A binder to this site on a bacterial Immunity protein 35 domain-containing protein had to contend with a mixed surface. Carboxylates crowded a helix and an adjoining loop, while aromatic and aliphatic side chains lay close by. Burying charged groups costs them their hydration, and nonpolar groups reward only a close fit, so each side chain had to be judged against its immediate neighbours.

The target sequence was: MSDCEKQLRDMCKQYAKEARAGDMRFYPLNYGDEEDHYEAYSIRYIIDGSGKYLGAKLMIAGGGPNVWVDTFEGEIQGFWGSDKCSFPIYDYEYIDDYWEEMYKCLS

The starting binder, a nanobody, was: DVQLQASGGGSVQAGGSLRLSCVASQNVSSFTRLGWYRQVPGSQRERVALIKYDVTAYAGSVEGRFTISRDNAKNSIYLQMNNLKPEDSAVYYCRATLSGPYWGQGTQVTVSS

The two are predicted to dock like this:
């Protein structure tokens, strides 16, 4: 395993651990503490043919390795060049619920 | 309050089939998510299959072998498990989400080589 591949896997494993703990929130935890939330640098919605929300893909790290949250598959997905990995998020629904509400706000 | 009753577990030889059932105390069409999870001792529960609205998803380890379905008339969720392997041995739990998640009591599946 290359140093880059190991770094990618370690990074994604940590994100998955945080997501499983319920710590991957995309809104402020407190009124004035916006540093305690995640930012999505790219947001892609997964919808069916009638426009109904099924999930979202959210880029949470970019610039070198790219790390995505996929709320339909329920996993963290990492990409760095030709290297890739995934780690499941067992209790992902709070992320999916948040982005479903964000999707509904577009209309 | 929603209650889920899981059943259909048992012992089977590798390569065999089982069908799990989960009966809900209210209309299953009202839930946003219906699913099956499994747990071996010492591990966290893992998602095996999901229905979100009318779309299904499966864990890679069971794709092509397991099929989740529902029967709204019977308020039931099913997991058809084919070509079972010893690695599939676990307690299986149904899960449904409305305002919050609800879990079945679990049903044991044991696959012998």
């Amino acid at each position: 395993m290359s140093d880059c591949e190991k770094q990618l896997r370690d990074m994604c494993k940590q994100y998955a651990k945080e997501a499983r703990a319920g710590d991957m929130r995309f809104y402020p935890l407190n009124y004035g503490d916006e540093e305690d939330h995640y930012e999505a640098y790219s947001i892609r919605y997964i919808i069916d043919g009638s426009g109904k929300y099924l999930g979202a893909k959210l880029m949470i790290a970019g610039g070198g390795p790219n790390v995505w949250v996929d709320t339909f598959e329920g996993e963290i997905q990492g990409f760095w060049g030709s290297d890739k990995c995934s780690f499941p998020i067992y209790d992902y629904e709070y992320i999916d619920d948040y982005w479903e509400e964000m999707y509904k706000c577009l209309s | 309050d929603v209650q889920l009753q899981a059943s259909g577990g048992g012992s089977v030889q590798a390569g065999g089939s089982l069908r799990l059932s989960c009966v809900a105390s209210q209309n299953v069409s009202s839930f946003t998510r219906l699913g099956w999870y499994r747990q071996v001792p010492g591990s966290q529960r893992e998602r095996v299959a999901l229905i979100k609205y009318d779309v299904t998803a499966y864990a890679g380890s069971v794709e092509g072998r397991f099929t989740i379905s529902r029967d709204n008339a019977k308020n039931s969720i099913y997991l058809q498990m084919n070509n079972l392997k010893p690695e599939d041995s676990a307690v299986y739990y149904c899960r449904a989400t409305l305002s919050g998640p609800y879990w079945g009591q679990g049903t044991q599946v044991t696959v012998s080589s």

Residues are numbered sequentially along each chain, not by an antibody convention. All structures and changes in binding came from computation, not experiment.

In the starting model, the binder's Arg33, Lys52 and Arg95 formed salt bridges among the target's Asp91, Glu93, Asp96, Asp97 and Glu100. Binder residues in CDR2 rested against the target's Leu54 and Phe72, and the framework supplied further contacts. Every mutation below was made in the binder.

## Thr97→Ser/Pro101→Gly

For Thr97→Ser/Pro101→Gly, in CDR3, predicted binding improved greatly over the starting design. Neither original residue had held a steady contact. Ser97 now packed against the target's Glu93 and hydrogen-bonded to it, while Gly101 grazed the same residue. The binder's Arg33, Gln44 and Arg45 also gained contacts with the target's Tyr92, Pro88 and Tyr90, respectively. A smaller hydroxyl side chain and a freer backbone may have let the loop settle, although this variant could not separate their effects. Both were carried forward.

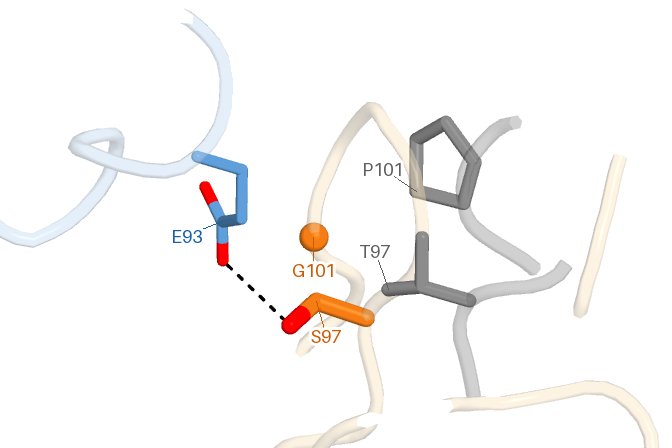
Thr97→Ser/Pro101→Gly beside the target's Glu93, with old side chains in gray, new ones in orange and target residues in blue. Here and below, any dashes link polar atoms that lie close in one sampled model; the text follows the consensus of the predictions, so the two can differ.

## Ser97→Thr/Gly100→Asn

The Ser97→Thr/Gly100→Asn change seemed to hurt predicted binding. Thr97 only brushed the target's Glu93, without serine's hydrogen bond, and Asn100 lost glycine's faint contact with it. Packing on the target's Pro88 and Phe72 also diminished. Either enlargement could have displaced CDR3, and neither was kept.

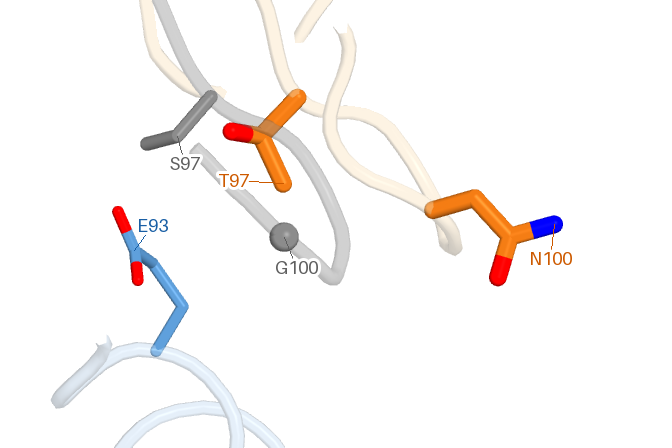
Ser97→Thr/Gly100→Asn with the target's Glu93.

## Arg95→His

Predicted affinity after Arg95→His was sharply reduced. This CDR3 arginine had formed salt bridges with the target's Asp91 and Glu93 and a hydrogen bond to the backbone of its Tyr90. Histidine managed only a hydrogen bond to Glu93. Being shorter and mostly neutral, it probably could neither span nor compensate these acids. Arg95 stayed.

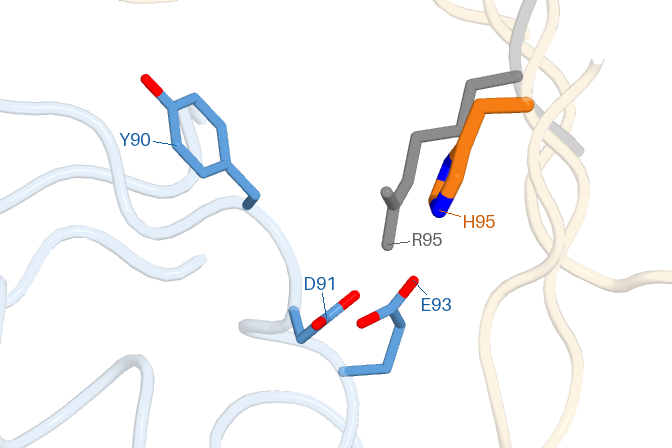
Arg95→His with the target's Tyr90, Asp91 and Glu93.

## Leu98→Ile

The Leu98→Ile variant was predicted to bind about as well as the best design so far. Both isomers lay in CDR3 at the fringe of the target's Glu93 and Asp97, where moving a branch in a nonpolar chain had little apparent consequence. Leucine was retained.

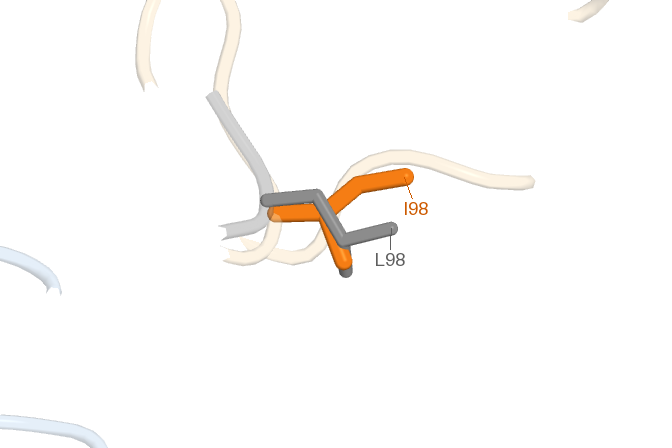
Leu98→Ile, with no target residue near enough to be drawn.

## Leu50→Val

Introducing Leu50→Val greatly loosened the modelled grip on the target. Leu50, in CDR2, had packed against the target's Phe72. The variant could not be placed reliably, so its contacts were unknown, but the shorter valine may have fallen short of the ring. It was discarded.

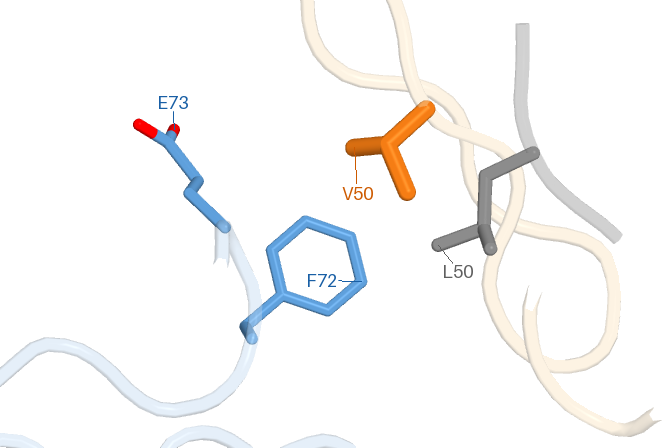
Leu50→Val with the target's Phe72 and Glu73.

## Gly101→Ser

The Gly101→Ser variant showed reduced predicted binding. Glycine had merely skimmed the target's Glu93, whereas serine hydrogen-bonded to its Asp91, and the binder's Arg33 gained packing against the target's Asp96. These gains did not explain the decline. CDR3 may have needed a backbone conformation that glycine adopts more easily, and Gly101 was kept.

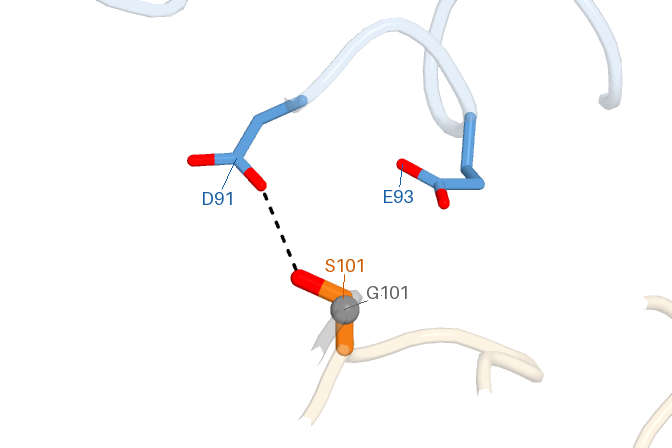
Gly101→Ser with the target's Asp91 and Glu93.

## Ser99→His

With Ser99→His, predicted binding improved relative to the best design so far. Serine, in CDR3, had made only glancing contact with the target's Glu93, Tyr94 and Asp97. Histidine formed a hydrogen bond to Asp97, presumably because its longer side chain brought a donor within range of the carboxylate. His99 was carried forward.

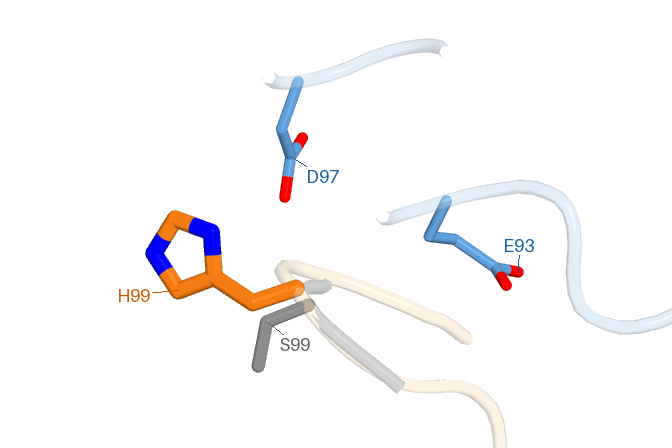
Ser99→His with the target's Glu93 and Asp97.

## Lys52→Arg

The Lys52→Arg change appeared to hurt predicted binding severely. This CDR2 lysine had packed on the target's Leu54 and Phe72, hydrogen-bonded to the backbone at Leu54 and Thr71, and paired with Asp96. Arginine kept the Leu54 and Asp96 contacts and added a salt bridge to the target's Glu100, but lost Thr71 and Phe72. In this background, the extra ion pair apparently did not repay the poorer fit. Lysine remained.

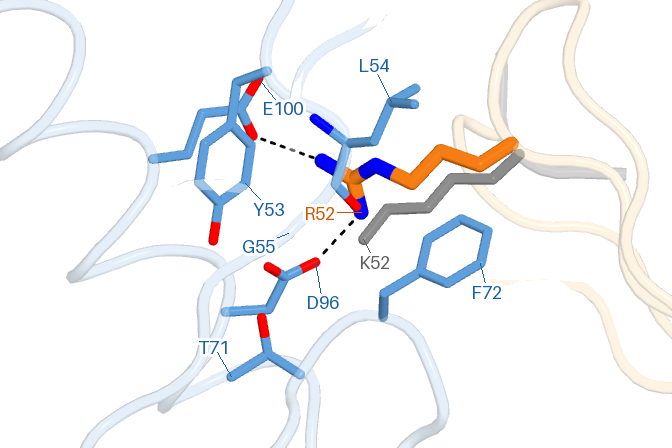
Lys52→Arg with target residues including Leu54, Thr71, Phe72, Asp96 and Glu100.

## Tyr53→His

Computed affinity after Tyr53→His was reduced. The binder's Tyr53, in CDR2, had lain against the target's Lys52 and hydrogen-bonded to its Glu100. Histidine preserved the packing but not the bond, probably because it lacked the reach of the phenolic hydroxyl. The mutation was dropped.

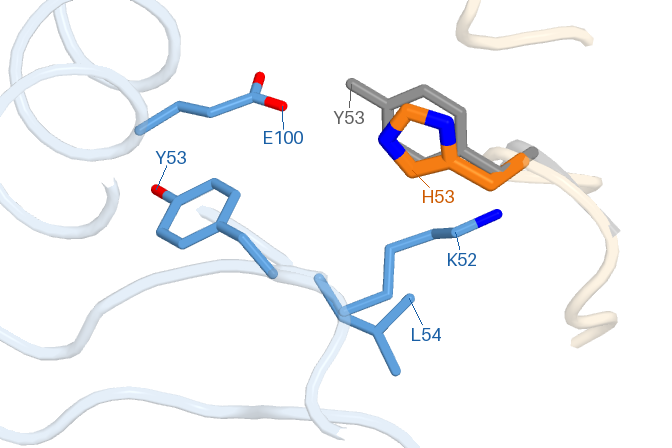
Tyr53→His in the binder, with the target's Lys52, Tyr53, Leu54 and Glu100.

## His99→Gly

The His99→Gly variant was expected to bind far more weakly. Without a side chain, this position lost its hydrogen bond to the target's Asp97 and only grazed that residue and Glu93. The binder's Lys52 also came away from the target's Phe72, though its Arg47 gained a hydrogen bond to the target's Tyr92. As with serine, the result suggested a need for a donor long enough to reach Asp97. His99 stayed.

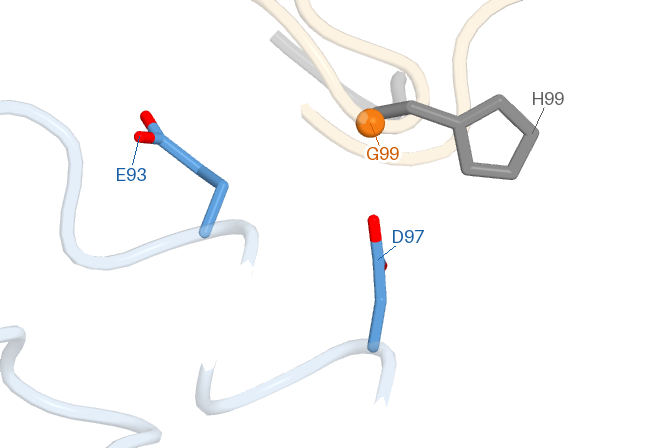
His99→Gly with the target's Glu93 and Asp97.

## Leu50→Phe

Placing Leu50→Phe on the best design so far tightened its predicted grip. Both residues packed on the target's Phe72, so the gain involved no new partner. A broader aromatic face plausibly covered that ring better, in keeping with the poor showing of the smaller valine. Phe50 was carried forward.

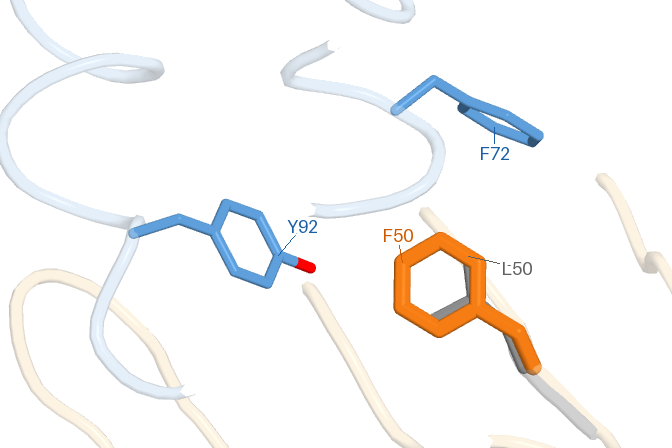
Leu50→Phe with the target's Phe72 and Tyr92.

## Lys52→Arg alongside Phe50

The Lys52→Arg variant, now containing Phe50, showed essentially unchanged predicted binding. Arginine again added a salt bridge to the target's Glu100, but this time it preserved lysine's contacts with Leu54, Asp96 and Phe72. Phe50 may have made the region more accommodating, so that the cost of arginine depended on its neighbours. With nothing gained, lysine was kept.

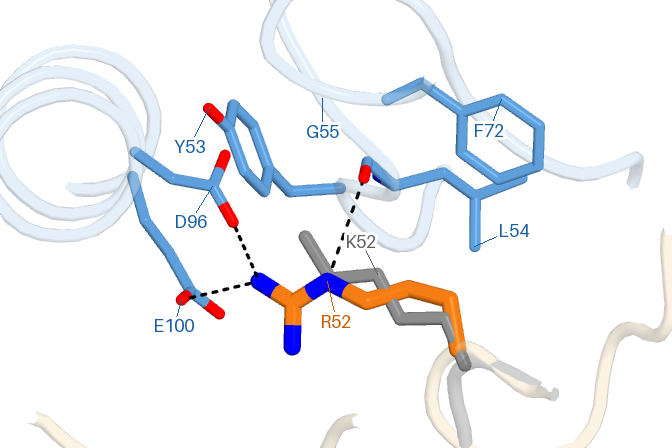
Lys52→Arg with target residues including Leu54, Phe72, Asp96 and Glu100.

## Tyr53→Asp/His99→Asp

For Tyr53→Asp/His99→Asp, predicted binding deteriorated markedly. Asp53 put a negative charge near the target's Glu100, where tyrosine had formed a hydrogen bond, and Asp99 made no lasting contact in place of histidine's bond to the target's Asp97. The binder's Lys52 gained a salt bridge to Glu100 but left the target's Leu54 and Phe72. Charge repulsion was a likely cause, although the loss could not be divided between the mutations. Both were rejected.

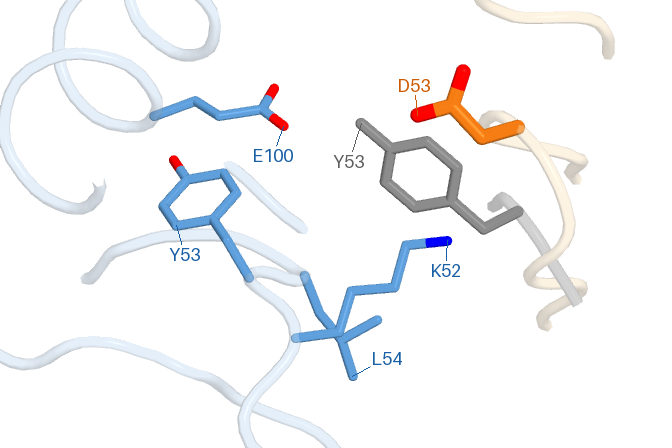
Tyr53→Asp in the binder, with the target's Lys52, Tyr53, Leu54 and Glu100.

## Arg95→Lys

The Arg95→Lys change seemed to make little difference to predicted binding. Lysine reproduced the salt bridges to the target's Asp91 and Glu93 and the hydrogen bond to its Tyr90 backbone. The binder's Arg47 and Trp103 gained hydrogen bonds to the target's Tyr92 and Asp91, respectively, without net benefit. Set beside histidine, this implied that length and charge mattered more than the guanidinium group itself. Arg95 was retained.

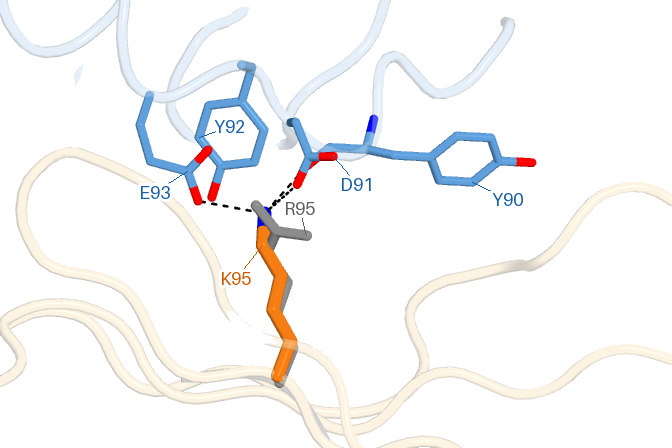
Arg95→Lys with the target's Tyr90, Asp91, Tyr92 and Glu93.

## Ser30→Thr

Modelled affinity after Ser30→Thr was about the same. Neither residue at this CDR1 position engaged the target consistently, so the added methyl group presumably had nothing to act on. Serine stayed.

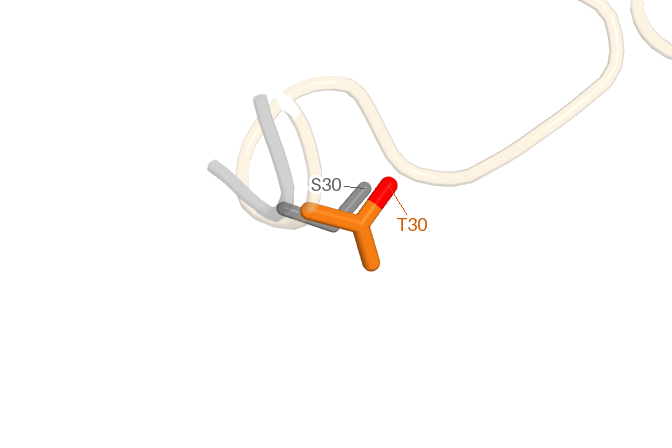
Ser30→Thr, with no target residue close enough to appear.

## Lys52→Tyr

The Lys52→Tyr variant was predicted to bind much more poorly. No dependable binding arrangement emerged, leaving the explanation tentative. Unlike lysine or arginine, tyrosine could not form a salt bridge with the target's Asp96, and its rigid ring may have fitted badly beside the target's Leu54 and Phe72. It was not adopted.

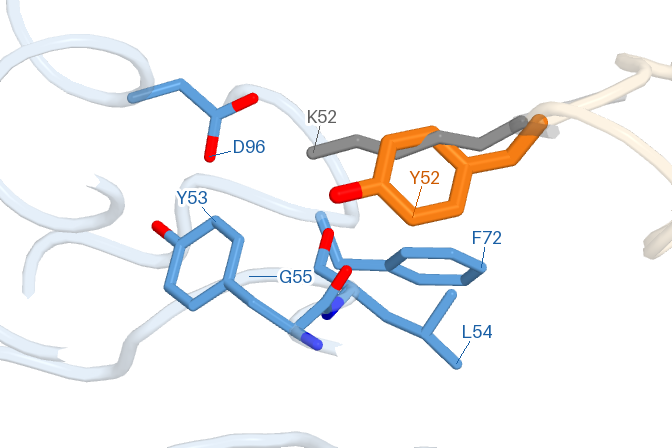
Lys52→Tyr laid onto the earlier design's pose, with target residues including Leu54, Phe72 and Asp96.

## Arg33→Ile/Leu98→Val

Adding Arg33→Ile/Leu98→Val to the best design so far substantially weakened its predicted hold. Arg33, in CDR1, had packed on the target's Tyr92 and Glu93 and formed salt bridges with Asp96 and Asp97. Isoleucine kept only the Tyr92 contact, while Val98 remained as peripheral as leucine. New hydrogen bonds from the binder's Arg47 and Lys52 did not compensate. The lost charge was the likelier cause, but neither mutation was tested alone, and both were discarded.

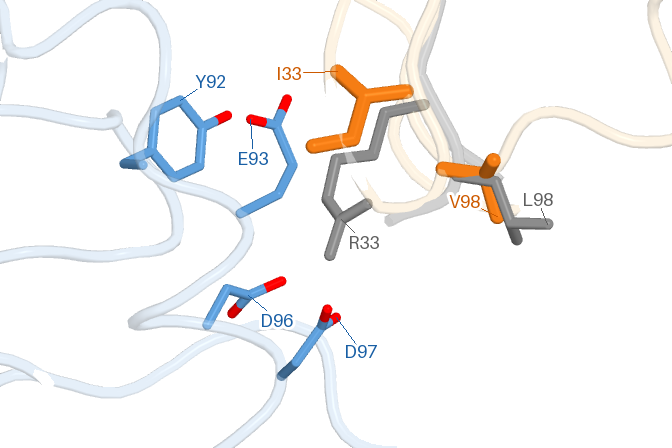
Arg33→Ile/Leu98→Val with the target's Tyr92, Glu93, Asp96 and Asp97.

## Ser97→Thr

The Ser97→Thr variant showed greatly reduced predicted binding. Threonine still packed against the target's Glu93 but no longer hydrogen-bonded to it. Despite some new contacts elsewhere, the binder's His99, Gln44 and Lys52 lost their respective contacts with the target's Asp97, Arg20 and Phe72. The extra methyl group probably misaligned the hydroxyl and shifted the loop. This isolated comparison suggested that position 97 had contributed to both earlier paired results, and serine was kept.

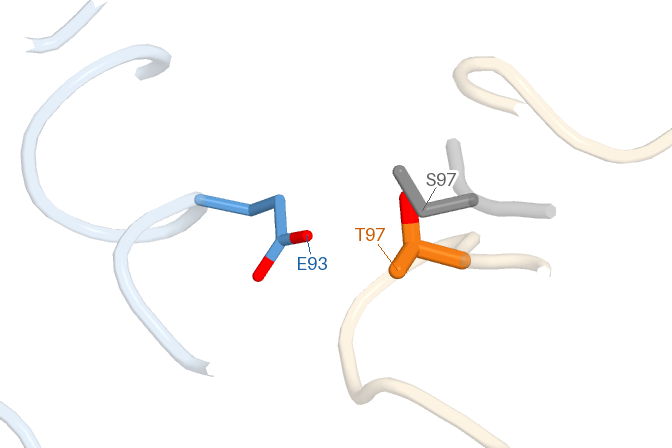
Ser97→Thr with the target's Glu93.

## What the target asked of a binder

The best design overall carried Leu50→Phe/Thr97→Ser/Ser99→His/Pro101→Gly. It was predicted to bind far better than the starting nanobody, and its interface was modelled with confidence.

Its sequence was: DVQLQASGGGSVQAGGSLRLSCVASQNVSSFTRLGWYRQVPGSQRERVAFIKYDVTAYAGSVEGRFTISRDNAKNSIYLQMNNLKPEDSAVYYCRASLHGGYWGQGTQVTVSS

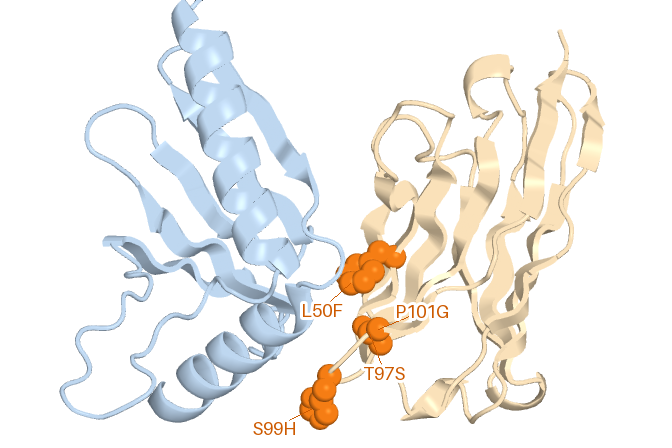
The whole final complex, with the target in pale blue, the binder in pale orange and side chains that differ from the start as orange spheres.

The predictions favored long, positively charged side chains opposite the target's acids: arginine or lysine at binder position 95 for Asp91 and Glu93, lysine at 52 for Asp96, and probably arginine at 33 for Asp96 and Asp97. They also favored hydrogen-bond donors of suitable size, with Ser97 addressing the target's Glu93, His99 its Asp97 and Tyr53 its Glu100. The target's Phe72 was best served by phenylalanine at binder position 50, and glycine was preferred to serine at 101. The framework residues Gln44, Arg45, Arg47 and Trp103 completed the modelled interface but were never varied, while conservative changes at 30 and 98 mattered little.

The predictions disfavored shortening the binder's side chain at 50, 53, 95 or 99, branching at 97, tyrosine at 52 and, on the evidence of a paired change, acids facing the target's carboxylates. An added hydrogen bond or salt bridge was not enough by itself. The favored side chains reached their partners while leaving the neighbouring contacts intact.